Nanobody mutants against a putative integron gene cassette protein

The site on this target, a putative integron gene cassette protein from an uncultured bacterium, posed a problem of mixed chemistry. Its helices displayed leucines and alanines among arginines and glutamates, so a binder had to cover nonpolar surface while accommodating charges of both signs. All structures and changes in binding described here were computed from modelled interfaces, and none was measured.

Target sequence: MINTAMDLEALILQELRYFDSEDQRRAFLAARTSPAEVIQSCSWGAPDDRHACIVIARDARCQIVWCPTGFGPSFPWSVQEIGETDLGMDCDWDAYLYEAFVSSTLWSGGLPEGFIRMVRGERASGAV

Starting nanobody: EVQLVESGGGLVQAGGSLRLSCVASGINANLYLAAWYRQPPGNERDWVATIFGDITRYADSVKGRFTVSRDNAKNTLYLQMNSLEPEDTATYYCWDIENDIWGQGTLVTVSS

Co-folded model of the target and the binder:
């Protein structure tokens, strides 16, 4: 059986097809970093539970990471604060890269209103 | 249908240069979001370079030696490869990411 697993760069490039606009794709690609492995714990798992996460994009406040082993291969994308050492909660992980990207400070031109308020230290009211 | 044809591969001595071309044809063919990949003999394919409009990114192993560019009038993507090393020996593929179409590849062999 030939292994058809896609490398991470190809996966990222395929995910770009689903971004809403050229501006979103440009902002994401400008924030891309060389993949860097970080080991993160899981507060919901065993005390020695560790997962290899790959940071693929960042700015001064946020990083986007990929981890198919944390909350499963169906939800491998997350936006985290810089320096994060824990996977966080399952609701922090997304099925598609663009969901993590549009929730991040990397996308200043179209952040959801609730996310913008959270980034600025305000609580979202639940509005979309 | 979009078709991609790579060319420009061949045998070159270490330290030499080659320029690969990828010509896209068909309705909606462009190469605005595209990449070069390579597959060394007996190995999996590896990312080489990406172009999106005026943004380019390169794998660390080729940075400073390879340059990706596009000629919109000719609907052609180029890969200029300088300071070639034997480790660059591979079949090079062009990928139109928007249409998810790959070319057939062009073989580059770098001899020591």

Residues are numbered sequentially along each chain, not by an antibody scheme. Every mutation was in the nanobody, and each mutant was compared with the baseline, the best design up to that point.

Ile97 to Asp, in CDR3, was predicted to be strongly deleterious. The isoleucine had rested against target Leu13 and Arg17, and the mutant could not be placed reliably on the target. Aspartate might pair with an arginine, but it probably made a poor cover for the leucine.

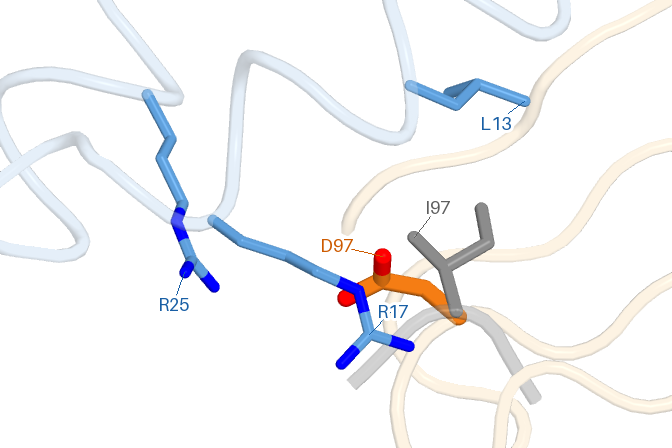
Ile97 to Asp near target Leu13, Arg17 and Arg25, with the old side chain gray, the new one orange and target residues blue. Here and below, any dashes link polar atoms that lie close in one sampled model; the discussion ignores those that don't recur across predictions.

Phe52 to Ser, in CDR2, gave a large predicted loss. The ring had lain against target Glu22, Arg25, Arg26 and Leu29, and no trustworthy complex emerged without it. Long charged side chains have nonpolar stems that an aromatic ring can cover, and serine was presumably too small and polar to do so.

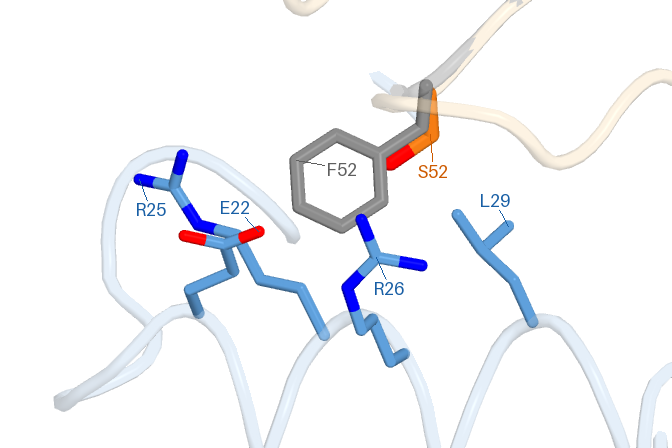
Ile97's neighbor loop, CDR2, with Phe52 to Ser laid onto the earlier pose near target Glu22, Arg25, Arg26 and Leu29.

Ile97 to Met underperformed badly in silico, leaving the binding mode uncertain. Methionine kept the nonpolar character but was unbranched and more flexible. This suggested that the contact with target Leu13 and Arg17 depended on shape as well as hydrophobicity.

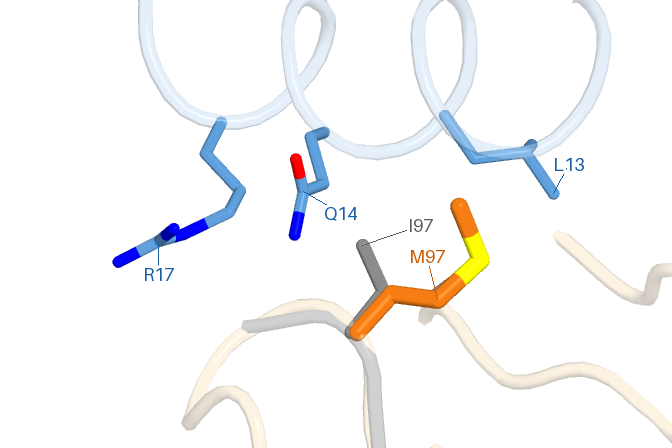
Ile97 to Met, laid onto the earlier pose, near target Leu13, Gln14 and Arg17.

Thr50 to Tyr, in CDR2, was computed to be highly unfavorable. The small threonine had sat against target Leu13, whereas the mutant had no dependable docked arrangement. A phenol ring may have needed more room than the position offered.

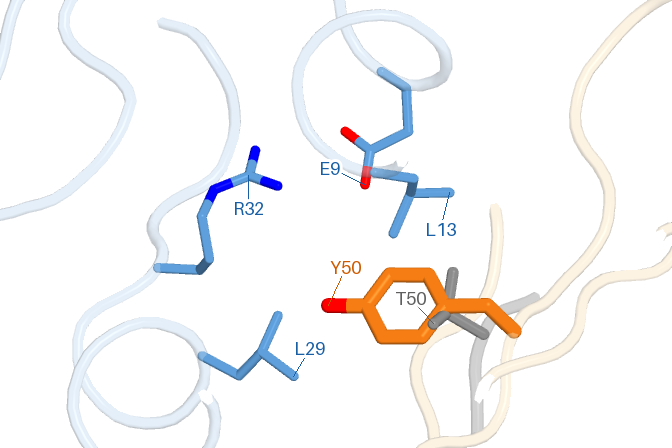
Thr50 to Tyr near target Glu9, Leu13, Leu29 and Arg32.

Ile55 to Tyr, also in CDR2, was predicted to be deleterious. Isoleucine had contacted target Arg26 and Leu29. Tyrosine stayed against Leu29 and hydrogen-bonded to its backbone but lost Arg26, so the new bond apparently did not make up for the lost packing.

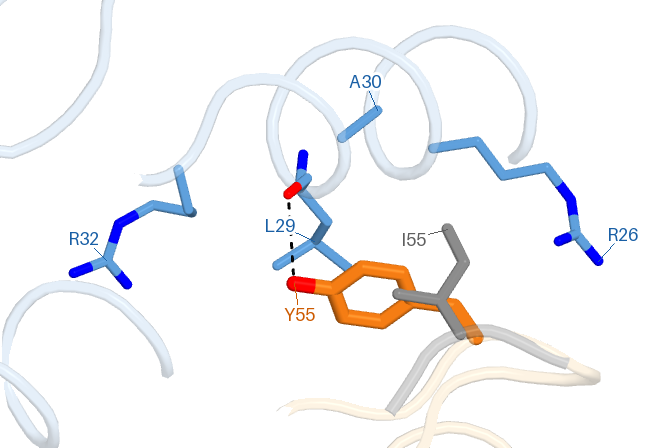
Ile55 to Tyr near target Arg26, Leu29, Ala30 and Arg32.

Trp95 to Val, in CDR3, brought a large predicted loss. The indole had spanned Ala10, Leu13 and Gln14 along a target helix, and the model could not settle on a complex for the mutant. Valine was nonpolar too, but probably covered too little of that surface.

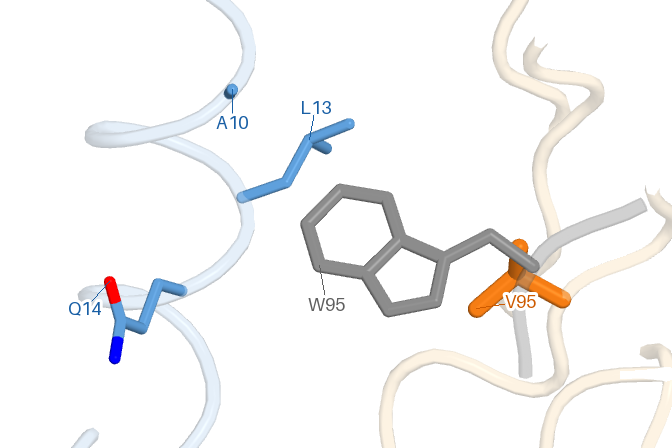
Trp95 to Val near target Ala10, Leu13 and Gln14.

Leu33 to Ile, in CDR1, was computed to be strongly unfavorable. Leucine had reached target Leu16, while its isomer made no consistent contact. Nanobody Phe52 also lost its packing on target Arg26, and nanobody Glu98 its salt bridge to target Arg25. Moving the branch nearer the backbone may have spoiled the local fit and unsettled the neighboring loops.

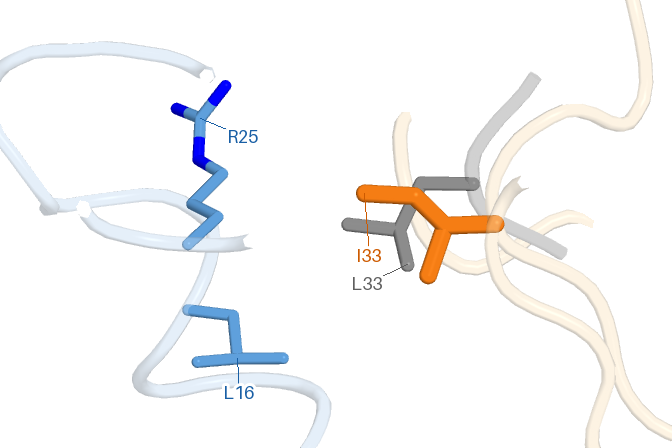
Leu33 to Ile near target Leu16 and Arg25.

Glu98 to Asp, in CDR3, was predicted to be beneficial and became the baseline. The shorter acid kept the salt bridge to target Arg25, and its backbone gained a hydrogen bond to target Arg17, although nanobody Thr50 loosened from target Leu13. Making the same ion pair over a shorter reach may have drawn the loop toward Arg17.

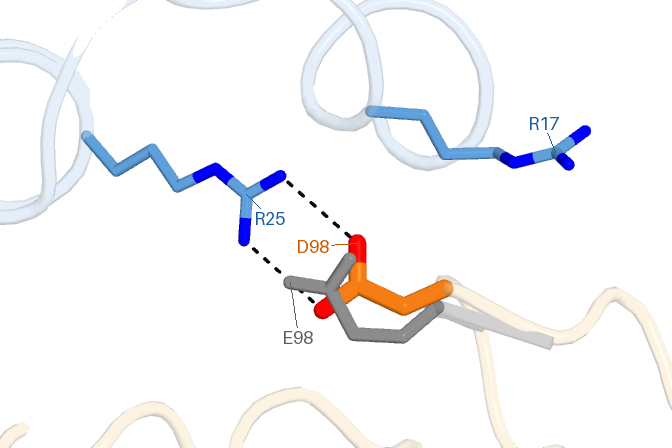
Glu98 to Asp near target Arg17 and Arg25.

Leu33 to Lys, Phe52 to Tyr and Ile97 to Ala together underperformed by a wide margin in silico, with no credible bound structure. The mutant put a charge where leucine had met target Leu16, added a hydroxyl to the ring lying on target Glu22, Arg25, Arg26 and Leu29, and trimmed the side chain against target Leu13 and Arg17. Any of these could have been responsible.

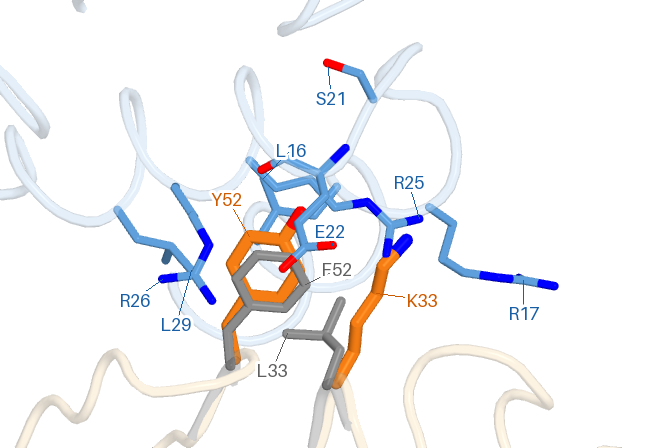
Leu33 to Lys and Phe52 to Tyr, laid onto the earlier pose, near target Leu16, Glu22, Arg25, Arg26 and Leu29.

Arg57 to Asn, in CDR2, gave a predicted loss. The arginine had formed a salt bridge with target Glu9 while lying against target Arg32, despite their like charges. Asparagine only grazed target Leu29 and Arg32, and the backbone hydrogen bonds from nanobody Ile97 and Asp98 to target Arg17 disappeared. Nanobody Thr50, Asp60 and Trp102 gained contacts with target Leu13, Ser34 and Ile2, respectively, but these apparently did not compensate.

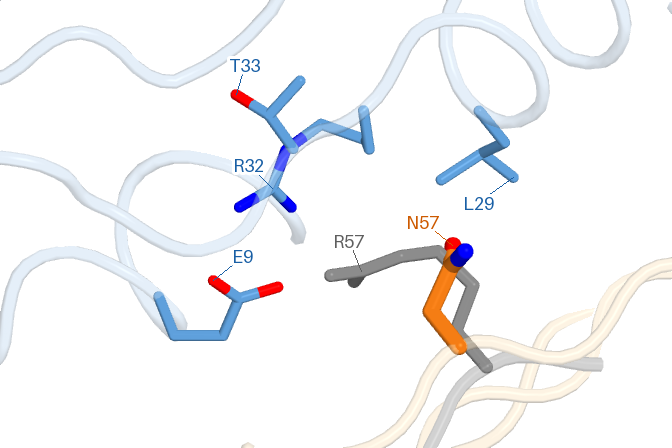
Arg57 to Asn near target Glu9, Leu29, Arg32 and Thr33.

Ile97 to Trp was computed to be highly unfavorable, and its placement on the target was unreliable. Isoleucine had packed against target Leu13 and Arg17, with its backbone bonded to the latter. With aspartate and methionine also disfavored, the result for the bulky indole pointed to a space suited to a compact, branched hydrocarbon.

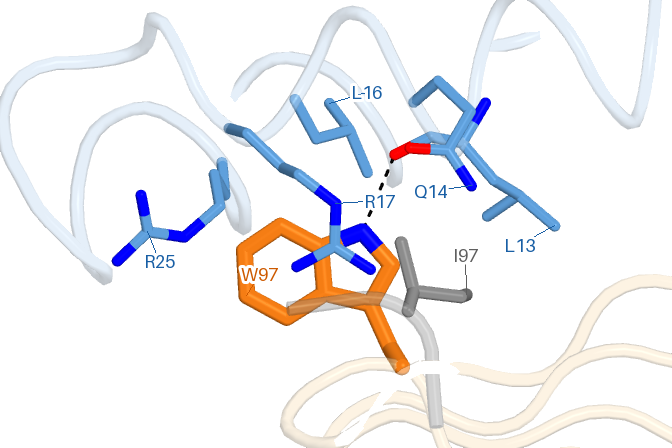
Ile97 to Trp near target Leu13, Gln14, Leu16, Arg17 and Arg25.

Thr50 to Ile was predicted to be severely deleterious and yielded no convincing complex. In this baseline the threonine only brushed target Glu9 and Leu13, so its contacts did not explain the size of the effect. Like tyrosine, isoleucine was larger and may have crowded the site.

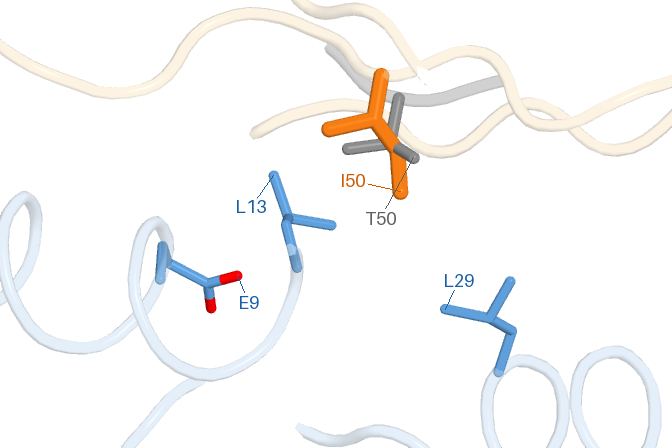
Thr50 to Ile near target Glu9, Leu13 and Leu29.

Trp95 to His fell far short of the baseline in silico, with the docking left in doubt. Histidine kept an aromatic ring but was smaller and more polar. Like valine, it probably could not reproduce the broad coverage of target Ala10, Leu13 and Gln14.

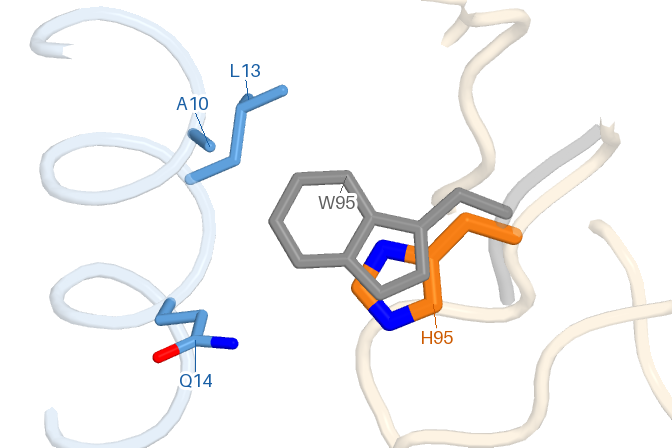
Trp95 to His near target Ala10, Leu13 and Gln14.

Arg57 to Ile produced a large predicted loss, and no bound geometry could be trusted. Isoleucine removed the repulsion from target Arg32 but could not pair with target Glu9. It fared worse than asparagine had, perhaps because these charged surroundings suited a side chain able to form hydrogen bonds.

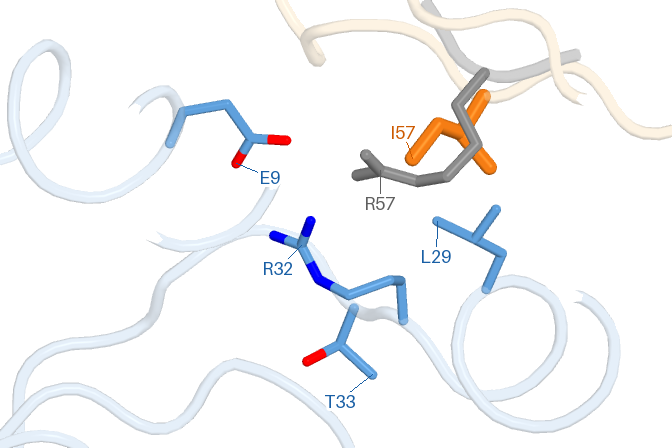
Arg57 to Ile near target Glu9, Leu29, Arg32 and Thr33.

Gly53 to Gln, in CDR2, was computed to be favorable and joined Asp98 in the baseline. Glycine had hardly reached target Arg26, whereas glutamine hydrogen-bonded to it. Nanobody Tyr32 lost its hydrogen bond and packing with target Glu22, but a neutral amide reaching this charged patch seemed to be worth the exchange.

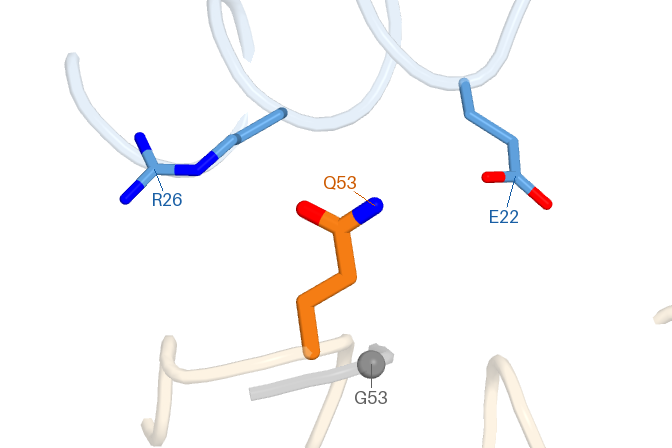
Gly53 to Gln near target Glu22 and Arg26.

Tyr32 to Asp, Ile55 to Val and Arg57 to Asn together outperformed the baseline in silico, and all three were carried forward. Nanobody Tyr32 had no longer held a stable contact, and the aspartate lay near the like charge of target Glu22. Val55 kept the isoleucine's packing on target Arg26, Leu29 and Ala30. Asn57 gave up the salt bridge to target Glu9, escaped the repulsion from target Arg32 and hydrogen-bonded to the backbone of target Leu29. Nanobody Gln53 lost its bond to target Arg26.

No single mutation could be credited, and the contacts did not fully explain the predicted gain. Asn57 had been unfavorable alone in an earlier baseline, so its value may have depended on its neighbors.

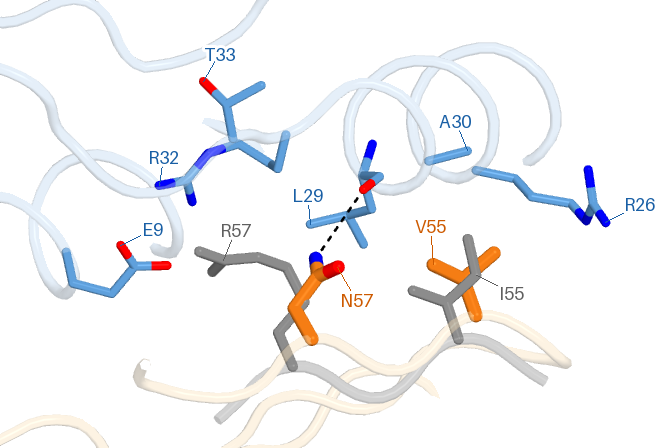
Ile55 to Val and Arg57 to Asn near target Glu9, Arg26, Leu29, Ala30 and Arg32.

Val55 to Leu, Asn57 to Met and Trp95 to Phe were jointly predicted to be strongly deleterious, and the complex became uncertain. The mutant reshaped the side chain against target Arg26, Leu29 and Ala30, removed the amide bonded to the Leu29 backbone, and shrank the ring over target Ala10, Leu13 and Gln14. The result agreed with the earlier Trp95 mutants, but the effects could not be separated.

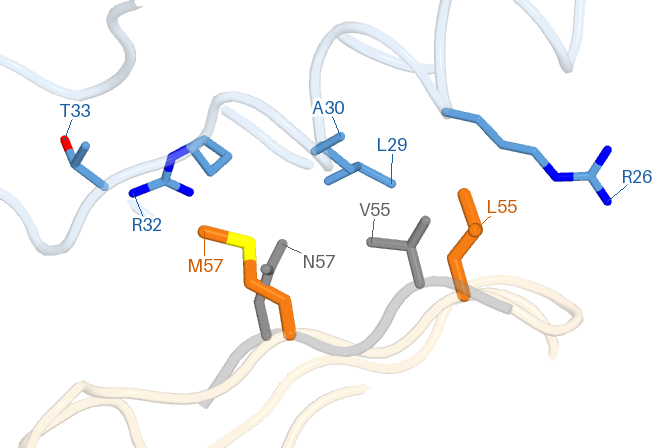
Val55 to Leu and Asn57 to Met near target Arg26, Leu29, Ala30, Arg32 and Thr33.

Leu33 to Val underperformed heavily in silico, giving no reliable model of the complex. Valine, like isoleucine, branched next to the backbone, and it was also shorter than leucine. Both results suggested that reaching target Leu16 took leucine's particular shape.

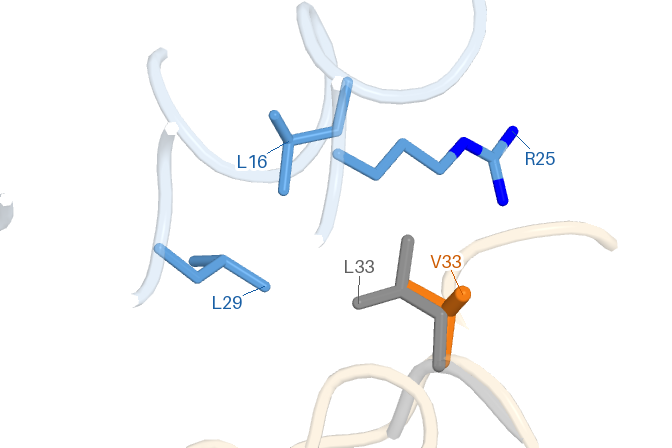
Leu33 to Val, laid onto the earlier pose, near target Leu16, Arg25 and Leu29.

The best design overall carried Tyr32 to Asp, Gly53 to Gln, Ile55 to Val, Arg57 to Asn and Glu98 to Asp. It far outperformed the starting nanobody in silico, and its interface was modelled with confidence. In that model, nanobody Gln53 hydrogen-bonded to target Glu22.

Final nanobody: EVQLVESGGGLVQAGGSLRLSCVASGINANLDLAAWYRQPPGNERDWVATIFQDVTNYADSVKGRFTVSRDNAKNTLYLQMNSLEPEDTATYYCWDIDNDIWGQGTLVTVSS

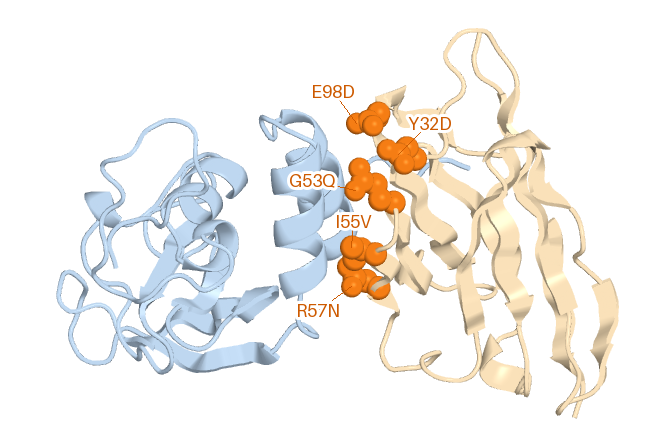
The final complex, with the target pale blue, the nanobody pale orange and side chains that differ from the start as orange spheres.

The predictions favored a closely fitted nonpolar core. On the nanobody, this meant a broad indole at 95 over target Ala10, Leu13 and Gln14, isoleucine at 97 and a small threonine at 50 against target Leu13, and leucine at 33 against target Leu16. It also meant phenylalanine at 52 across target Glu22, Arg25, Arg26 and Leu29, with a compact branched residue at 55 beside it.

Around that core, the predictions favored a short acid at 98 for target Arg25 and a neutral amide at 53 near target Glu22 and Arg26. Nanobody Asp54 paired with target Arg26 in both the starting and final models but was never varied. Asparagine at 57 and aspartate at 32 were supported only as part of a combination. The changes to avoid were extra bulk at 50, a ring at 55, a purely nonpolar residue at 57, and shrinking or reshaping the core side chains at 33, 52, 95 and 97, where even conservative swaps at 33 and 97 brought large predicted losses.